The binder covered a largely helical surface of the bacterial chemotaxis protein CheX, where a patch of methionines bordered by glutamates lay beside a stretch of small, nonpolar and polar side chains. All structures described here were modelled, and every gain, loss or lack of change in binding was estimated by computation rather than measured.

Target sequence: MAKIKRVMAATLDRTQDYLRSEFGLNVTPQAPRAGDLEALELRGTTAVIGINGMIDLYVAFSFDMALLQRLYEQMTEGMEIGAEEAEEMKNATAGEIMNVVLGHCTLDLQDLDSEIINISPPNVMNLVKTVPRIKGAVFHLRSMATGHGAIDVYLIGPKALFSENLDYLN

Starting binder sequence: SNEEEIEEEEMLLKVLIDKLELLIRLLIKIIRAGDTSRDAKVLIKMTIRRIIETIEEIIETIKRLIRRRQ

Backbone model:
């Protein structure tokens, strides 16, 4: 499997596994989509991680608000979180979900160059519809539907990194 | 204003402390599961790293608060 396809497959599989095993959700993956970045429409809350400074590749998790609320409630069960900080804690939850999934992906991808997977703090955006300022970028998307809404998993980067029938090699 | 900046830093500090609690609860859950697989070891390592990073952010936030109040 080409390196980019392996990254998407690992991220999808680990997201499904995490949602199923940790949160008990029924998860139905949907057909893959790709397009120019201008066609991308983000859901309610999006966490984005840039992968190393040598490749302009982003991984994004975009959550329907109801789904993220459900995940947040379970992750913070038993904690006392004031109403004034709740929105920022929900954002932190989105970032930690992404960190857990990508942490698992490092094992699936350990035969690849380790510089491809450099996990930095996620950047979280609420109600933002597009990812700004990547000229000529494309996205590859897999959606996962649950009873609480959907999550989109994106790889975003320059078109040369993604070819329709030829994936980025090393 | 300085007062607005102090309030923002105080809110950030409260969020960081709650985030630290979340990470510690996650780590305890992973450890209590007793899973010795490579998956579990990676997750433990990553969670510890995030805990350390969060503590560093807390320290820097406290330093900024001390500076702004004096």
């Amino acid at each position: 499997m080409a390196k980019i396809k392996r990254v998407m497959a690992a991220t999808l599989d680990r997201t499904q596994d995490y949602l199923r095993s940790e949160f008990g959700l029924n998860v139905t993956p949907q057909a893959p989509r790709a397009g120019d970045l201008e066609a991308l429409e983000l859901r309610g809350t999006t966490a984005v991680i840039g992968i190393n400074g040598m490749i302009d590749l982003y991984v994004a998790f975009s959550f329907d608000m109801a789904l993220l609320q459900r995940l947040y409630e379970q992750m913070t069960e038993g904690m006392e979180i004031g109403a004034e900080e709740a929105e920022e804690m929900k954002n932190a939850t989105a970032g930690e979900i992404m960190n857990v999934v990508l942490g698992h992906c490092t094992l699936d991808l350990q035969d690849l160059d380790s510089e491809i997977i450099n996990i930095s703090p996620p950047n979280v955006m609420n109600l933002v519809k597009t990812v700004p300022r990547i000229k000529g970028a494309v996205f590859h998307l897999r959606s996962m539907a649950t009873g609480h809404g959907a999550i989109d998993v994106y790889l975003i980067g320059p078109k040369a990194l993604f070819s329709e029938n030829l994936d980025y090699l090393n | 204003s300085n007062e607005e900046e102090i309030e923002e830093e105080e809110m950030l500090l409260k969020v960081l402390i709650d985030k630290l609690e979340l990470l510690i609860r996650l780590l305890i859950k992973i450890i209590r599961a007793g899973d010795t697989s490579r998956d579990a070891k990676v997750l433990i390592k990553m969670t510890i790293r995030r805990i350390i990073e969060t503590i560093e952010e807390i320290i820097e936030t406290i330093k900024r608060l001390i500076r702004r109040r004096q």

The binder had 70 residues, so any higher number belongs to the target. Its first helix lay across target M75, M79 and M89 and reached E84, E85, E88 and E96. Its second ran from target E96 past N99, V100 and G103 to L107. Each variant was made from the best design so far, called the parent, and compared with it.

With R38→M, D39→N and M46→L, all in the second helix, the predicted hold on the target loosened greatly. In the parent, R38 lay against target L107 and hydrogen-bonded to Q110, D39 formed a salt bridge with target R14, and M46 covered G103. The variant could not be placed reliably, so the loss could not be traced to any one contact.

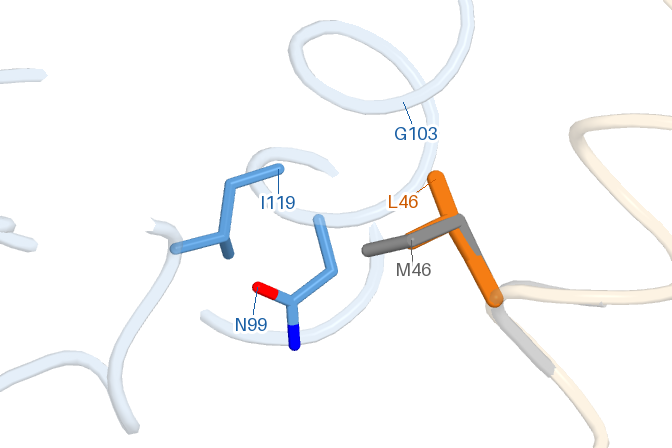
Binder M46→L near target N99, G103 and I119, with the variant laid onto the parent's pose, the old side chain gray, the new one orange and target residues blue. Each close-up shows one of several predicted models, with close polar atoms joined by dashes; the discussion ignores those that don't recur across predictions.

The L22→V, R38→Y variant was predicted to be affinity-lowering. Binder L22 had touched both M75 and M79, whereas the shorter valine reached only M79. Y38 spread over T106, L107 and Q110 but lacked the hydrogen bond to Q110. Poorer filling of the methionine patch was a plausible cause, although the two mutations were not separated.

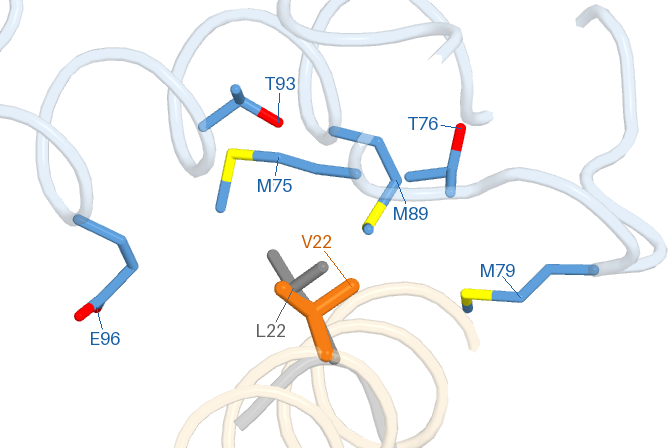
Binder L22→V among target M75, M79, M89 and neighbouring residues.

L26→M, in the first helix, outperformed the parent in the predictions. The leucine had made no consistent contact with the target, while the methionine just grazed M75 and V100. Its longer, flexible side chain may have extended the nonpolar interface, though the new contacts were slight. This variant became the parent.

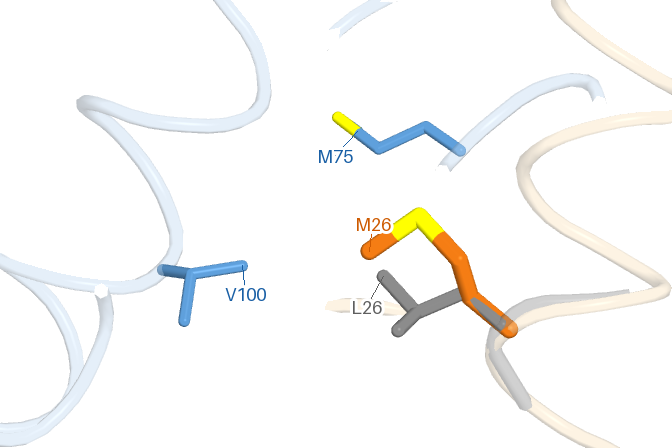
Binder L26→M beside target M75 and V100.

The D18→L, L43→E variant was, all told, predicted to bind more strongly. Binder D18 had rested on M89 with its negative charge close to target E85. Leucine removed that repulsion and nestled among M79, I81, E85 and M89. On the second helix, E43 kept a contact with V100 but lost the one with H104 and approached the like charge of target E22. The chemistry pointed to L18 as the likelier source of the gain, but both mutations were carried forward together.

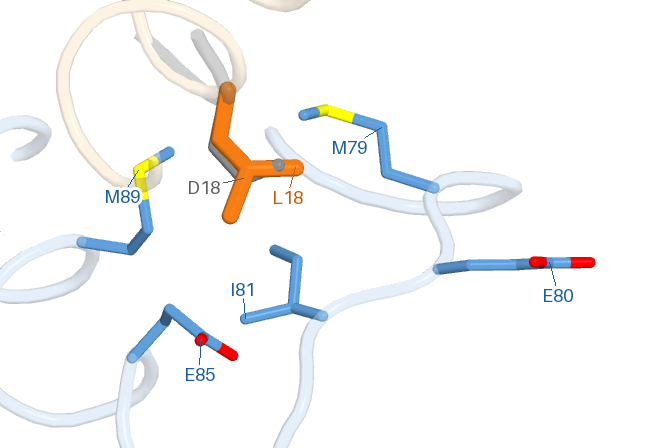
Binder D18→L with target M79, E80, I81, E85 and M89.

For M11→H, the computed verdict was a large loss. The methionine, early in the first helix, had leaned on target E84; the histidine lay on E85 and hydrogen-bonded to E88. Farther away, binder L23 lost E96, R25 lost its bond to the G78 backbone, and R38 lost L107. The local contacts did not explain the result, which may have reflected these distant changes.

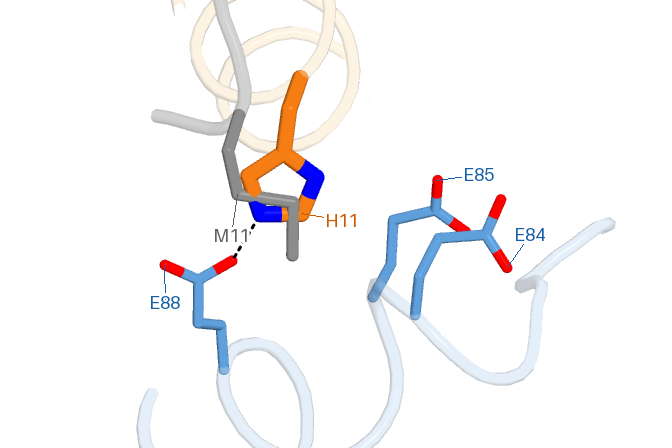
Binder M11→H facing target E84, E85 and E88.

Once R25→V, K29→Y and R38→T were made, the binder was expected to grip far more loosely than the parent. R25 had bonded to the backbone of target E77 and G78 and lain on M79, K29 had paired with target E22, and R38 had met L107 and Q110. No dependable pose emerged. Removing three positive charges opposite an acidic surface may have been too much at once.

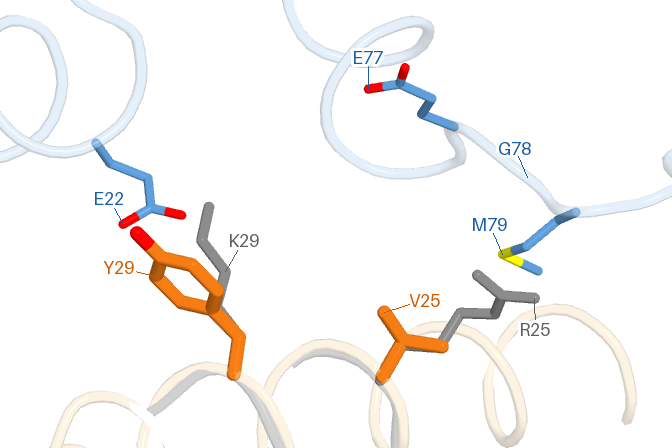
Binder R25→V and K29→Y, laid onto the parent's pose, near target E22, E77, G78 and M79.

With L22→M, L23→D and D39→S, the modelled hold slackened sharply. M22 kept the leucine's contacts with M75, M79 and M89 and added A92 and E96. However, D23 put a carboxylate beside E96, where leucine had packed, and S39 exchanged the salt bridge to target R14 for a hydrogen bond to H104. Either electrostatic change could have outweighed the broader packing.

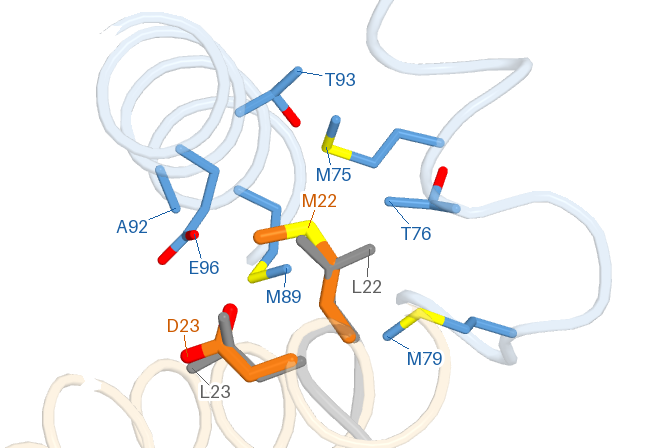
Binder L22→M and L23→D with target M75, M79, M89, A92 and E96.

The R25→K, R49→N variant was classed as affinity-preserving in the predictions, and the parent was kept. Lysine still lay on M79 but bonded to the backbone of M75 instead of E77 and G78, suggesting that either basic side chain could serve this part of the target. Binder R49 had only brushed I119, so little was given up when asparagine made no lasting contact.

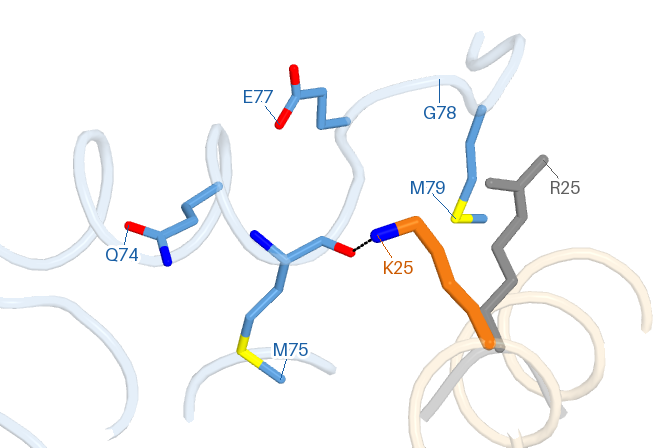
Binder R25→K beside target Q74, M75, E77, G78 and M79.

E21→W fell far short of the parent in predicted binding. The glutamate had rested on M79, but the tryptophan was found against E96 and N99, with the binder in a shifted pose. Binder L18 lost M79, L22 lost M89, and R25 lost its bond to G78. The bulky ring apparently favored a different placement at the expense of the methionine patch.

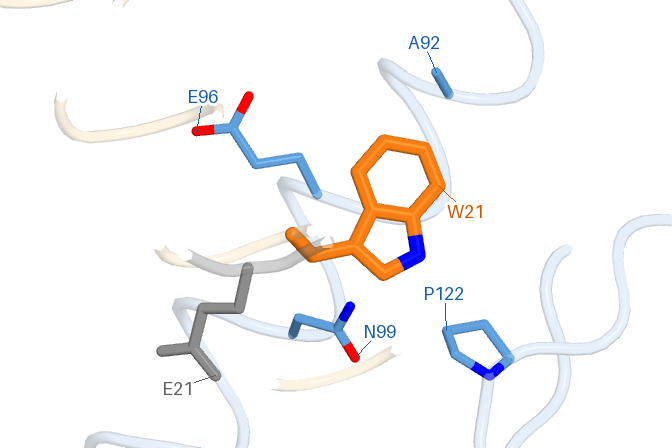
Binder E21→W near target A92, E96, N99 and P122, with the old binder laid onto the new pose.

Taken together, R25→E, D39→N and R50→Y were predicted to weaken binding greatly. The variant had no trustworthy pose. It placed an acid where R25 had donated hydrogen bonds to the target backbone, and removed the charges that paired D39 with target R14 and R50 with E96. Every variant that altered D39 had fared badly, although always alongside other mutations.

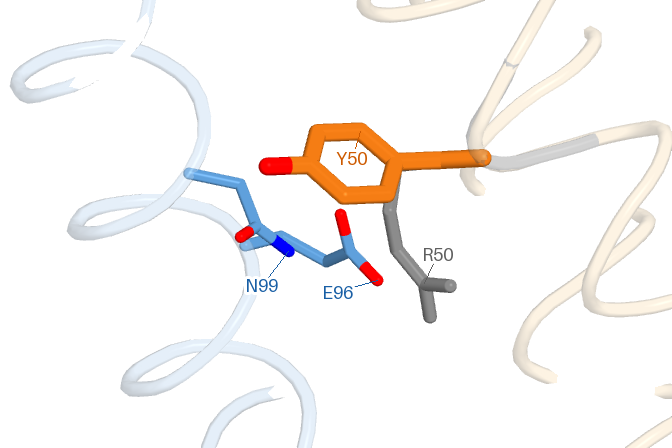
Binder R50→Y, laid onto the parent's pose, beside target E96 and N99.

For R38→S and R50→Q, the computed verdict was neutral, and the parent stayed. S38 still touched L107 without bonding to Q110, and Q50 kept N99 while giving up the packing and salt bridge with E96. Neither second-helix arginine therefore seemed essential, though a new contact between binder M46 and N99 may have compensated.

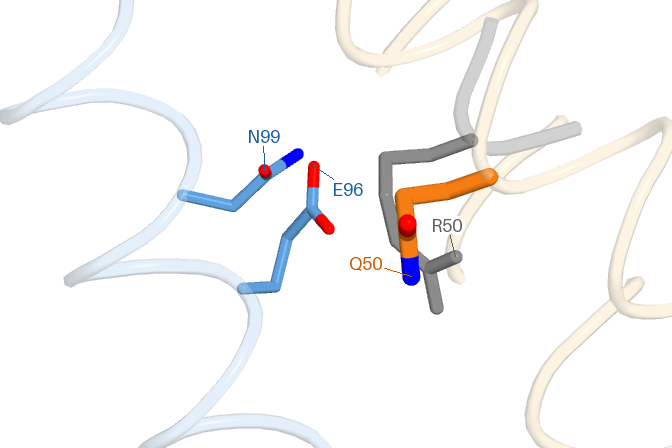
Binder R50→Q with target E96 and N99.

Once M11→H, R25→K and M46→V were combined, the binder was predicted to grip more tightly than the parent. H11 now lay against E84, E85 and E88 and hydrogen-bonded to E88. K25 again bonded to the M75 backbone while resting on M79, and V46 touched N99 where methionine had covered G103. M11→H alone had been strongly unfavorable and R25→K had appeared in a neutral variant, so the gain may have come from V46 or from the combination. All three were carried forward.

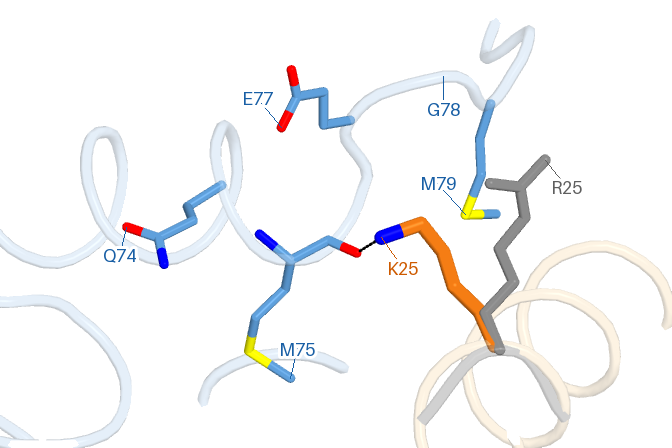
Binder R25→K with target Q74, M75, E77, G78 and M79.

With L23→A, the predicted hold was essentially unchanged, and the mutation was not kept. Alanine lost the leucine's contact with E96, while the backbone of binder V46 and the residue R49 gained hydrogen bonds to N99. Bulk at position 23 appeared dispensable, so any harm from the earlier aspartate was more likely due to its charge than its size.

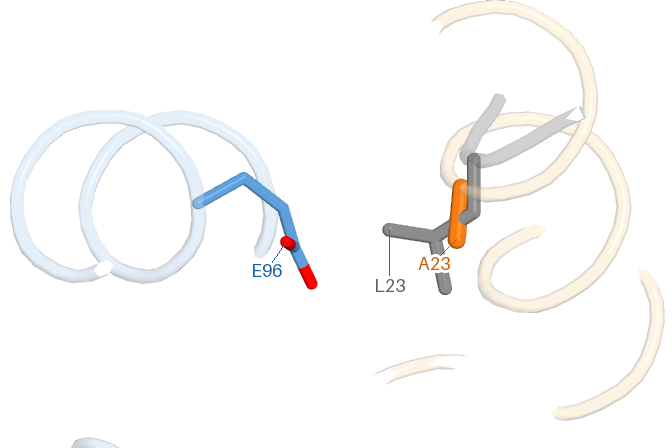
Binder L23→A opposite target E96.

The K25→W, R38→I variant was computed to preserve affinity and did not replace the parent. Tryptophan lay on M79 without the lysine's bond to the M75 backbone, and isoleucine kept L107 without the bond to Q110. At both positions, nonpolar contact seemed able to stand in for a charged hydrogen-bond donor.

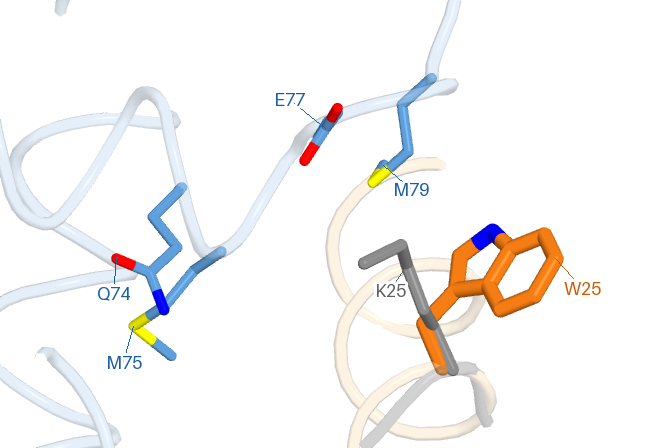
Binder K25→W near target Q74, M75, E77 and M79.

The set L18→A, L23→F and E43→R underperformed the parent by a wide margin in the predictions. Alanine retained only M89 from the leucine's contacts with M79, I81, E85 and M89, and binder K14 lost its salt bridge to E85. F23 met E96 as leucine had. R43 replaced the glutamate's hydrogen bond to H104 with packing and formed a salt bridge with target E22. Since that pairing looked favorable, the space vacated at position 18 was the likeliest, though unproven, cause.

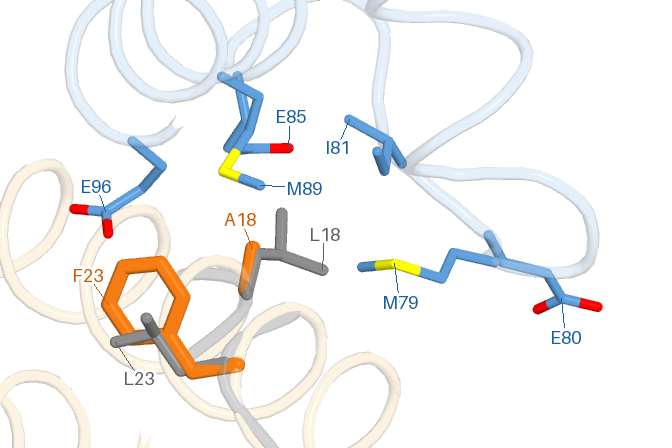
Binder L18→A and L23→F with target M79, I81, E85, M89 and E96.

Overall, the K19→R, E21→V variant was predicted to bind no differently, so the parent was retained. Arginine kept the lysine's contact with A92 and added M89, while valine rested on M79 as glutamate had. Position 21 thus appeared not to need its charge, and accepted a compact side chain where tryptophan had shifted the pose.

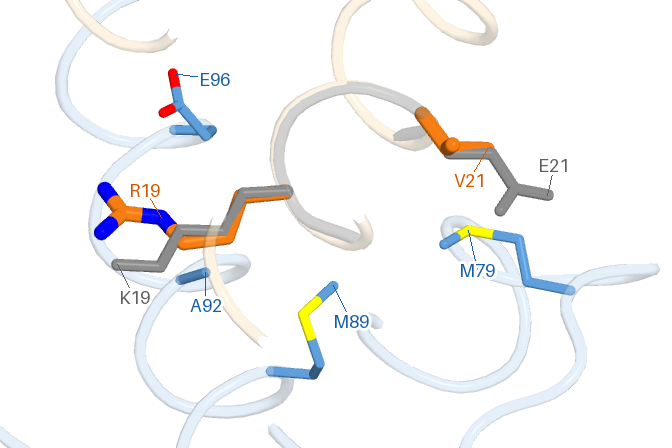
Binder K19→R and E21→V with target M79, M89, A92 and E96.

For V42→I, the modelled verdict was neutral, and valine stayed. The larger side chain kept G103 and L107 and also reached H104, while binder V46 lost N99. The shallow surface over the target glycine seemed to suit either branched residue.

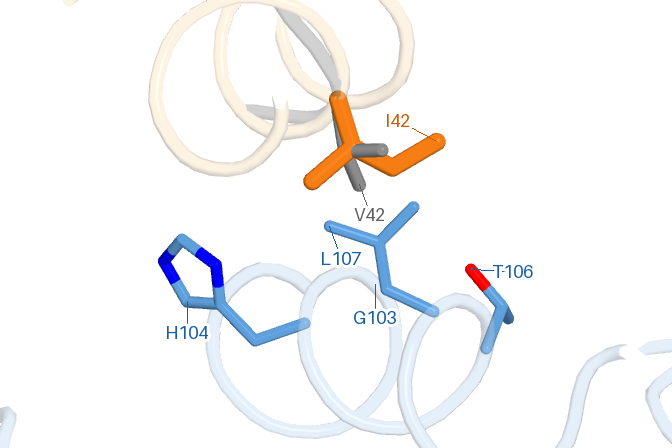
Binder V42→I over target G103, H104, T106 and L107.

Once K19→V and E43→D were made, the binder was expected to grip much more loosely than the parent. K19 had lain on A92, and E43 had touched V100 and hydrogen-bonded to H104. The modelling gave no reliable placement for the variant. Both replacements were shorter and less favorable in a helix, and one removed a positive charge facing an acidic surface, but the cause remained unresolved.

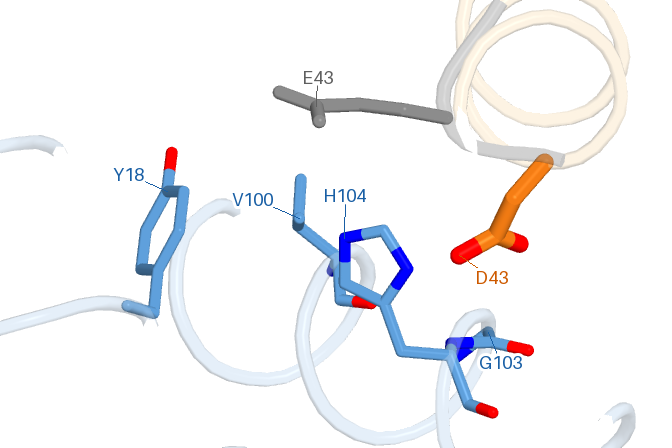
Binder E43→D, laid onto the parent's pose, near target Y18, V100, G103 and H104.

The best design overall carried M11→H, D18→L, R25→K, L26→M, L43→E and M46→V. It was predicted to bind far better than the starting design, with a confidently modelled interface.

Final binder sequence: SNEEEIEEEEHLLKVLILKLELLIKMLIKIIRAGDTSRDAKVEIKVTIRRIIETIEEIIETIKRLIRRRQ

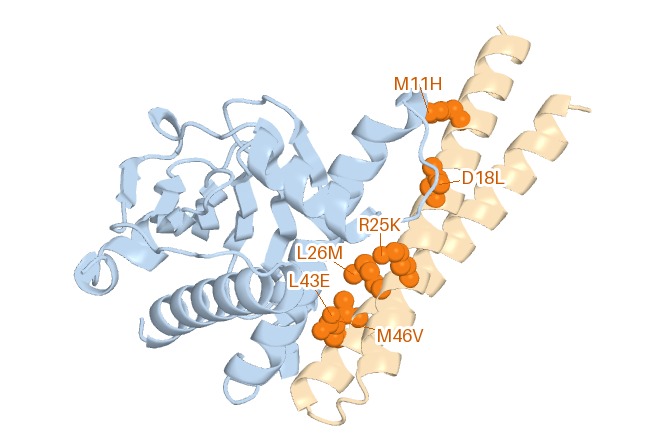
The final complex, with the target pale blue, the binder pale orange and side chains that differ from the start shown as orange spheres.

The predictions favored a first helix that filled the target's methionine patch: leucine at binder position 18 against M79, I81 and M89, leucine at 22 against M75, M79 and M89, and methionine at 26 reaching M75. Around this core they favored a side chain at 25 long enough to lie on M79, and retention of the basic residues at 14, 19 and 29 near the acidic rim. Histidine at 11 was favored only in company with K25 and V46. On the second helix, the preferred arrangement kept D39 paired with target R14, valine or isoleucine at 42 over G103 and L107, E43 beside V100 and H104, and V46 against N99. Positions 38, 49 and 50 tolerated some substitution, and 23 accepted alanine.

The predictions argued against tryptophan at 21 and, less directly because the mutations came in groups, against shrinking 18 or 22, placing acids at 18, 23 or 25, neutralizing D39, shortening 19 and 43 together, or removing the positive charges at 25, 29 and 38 at once.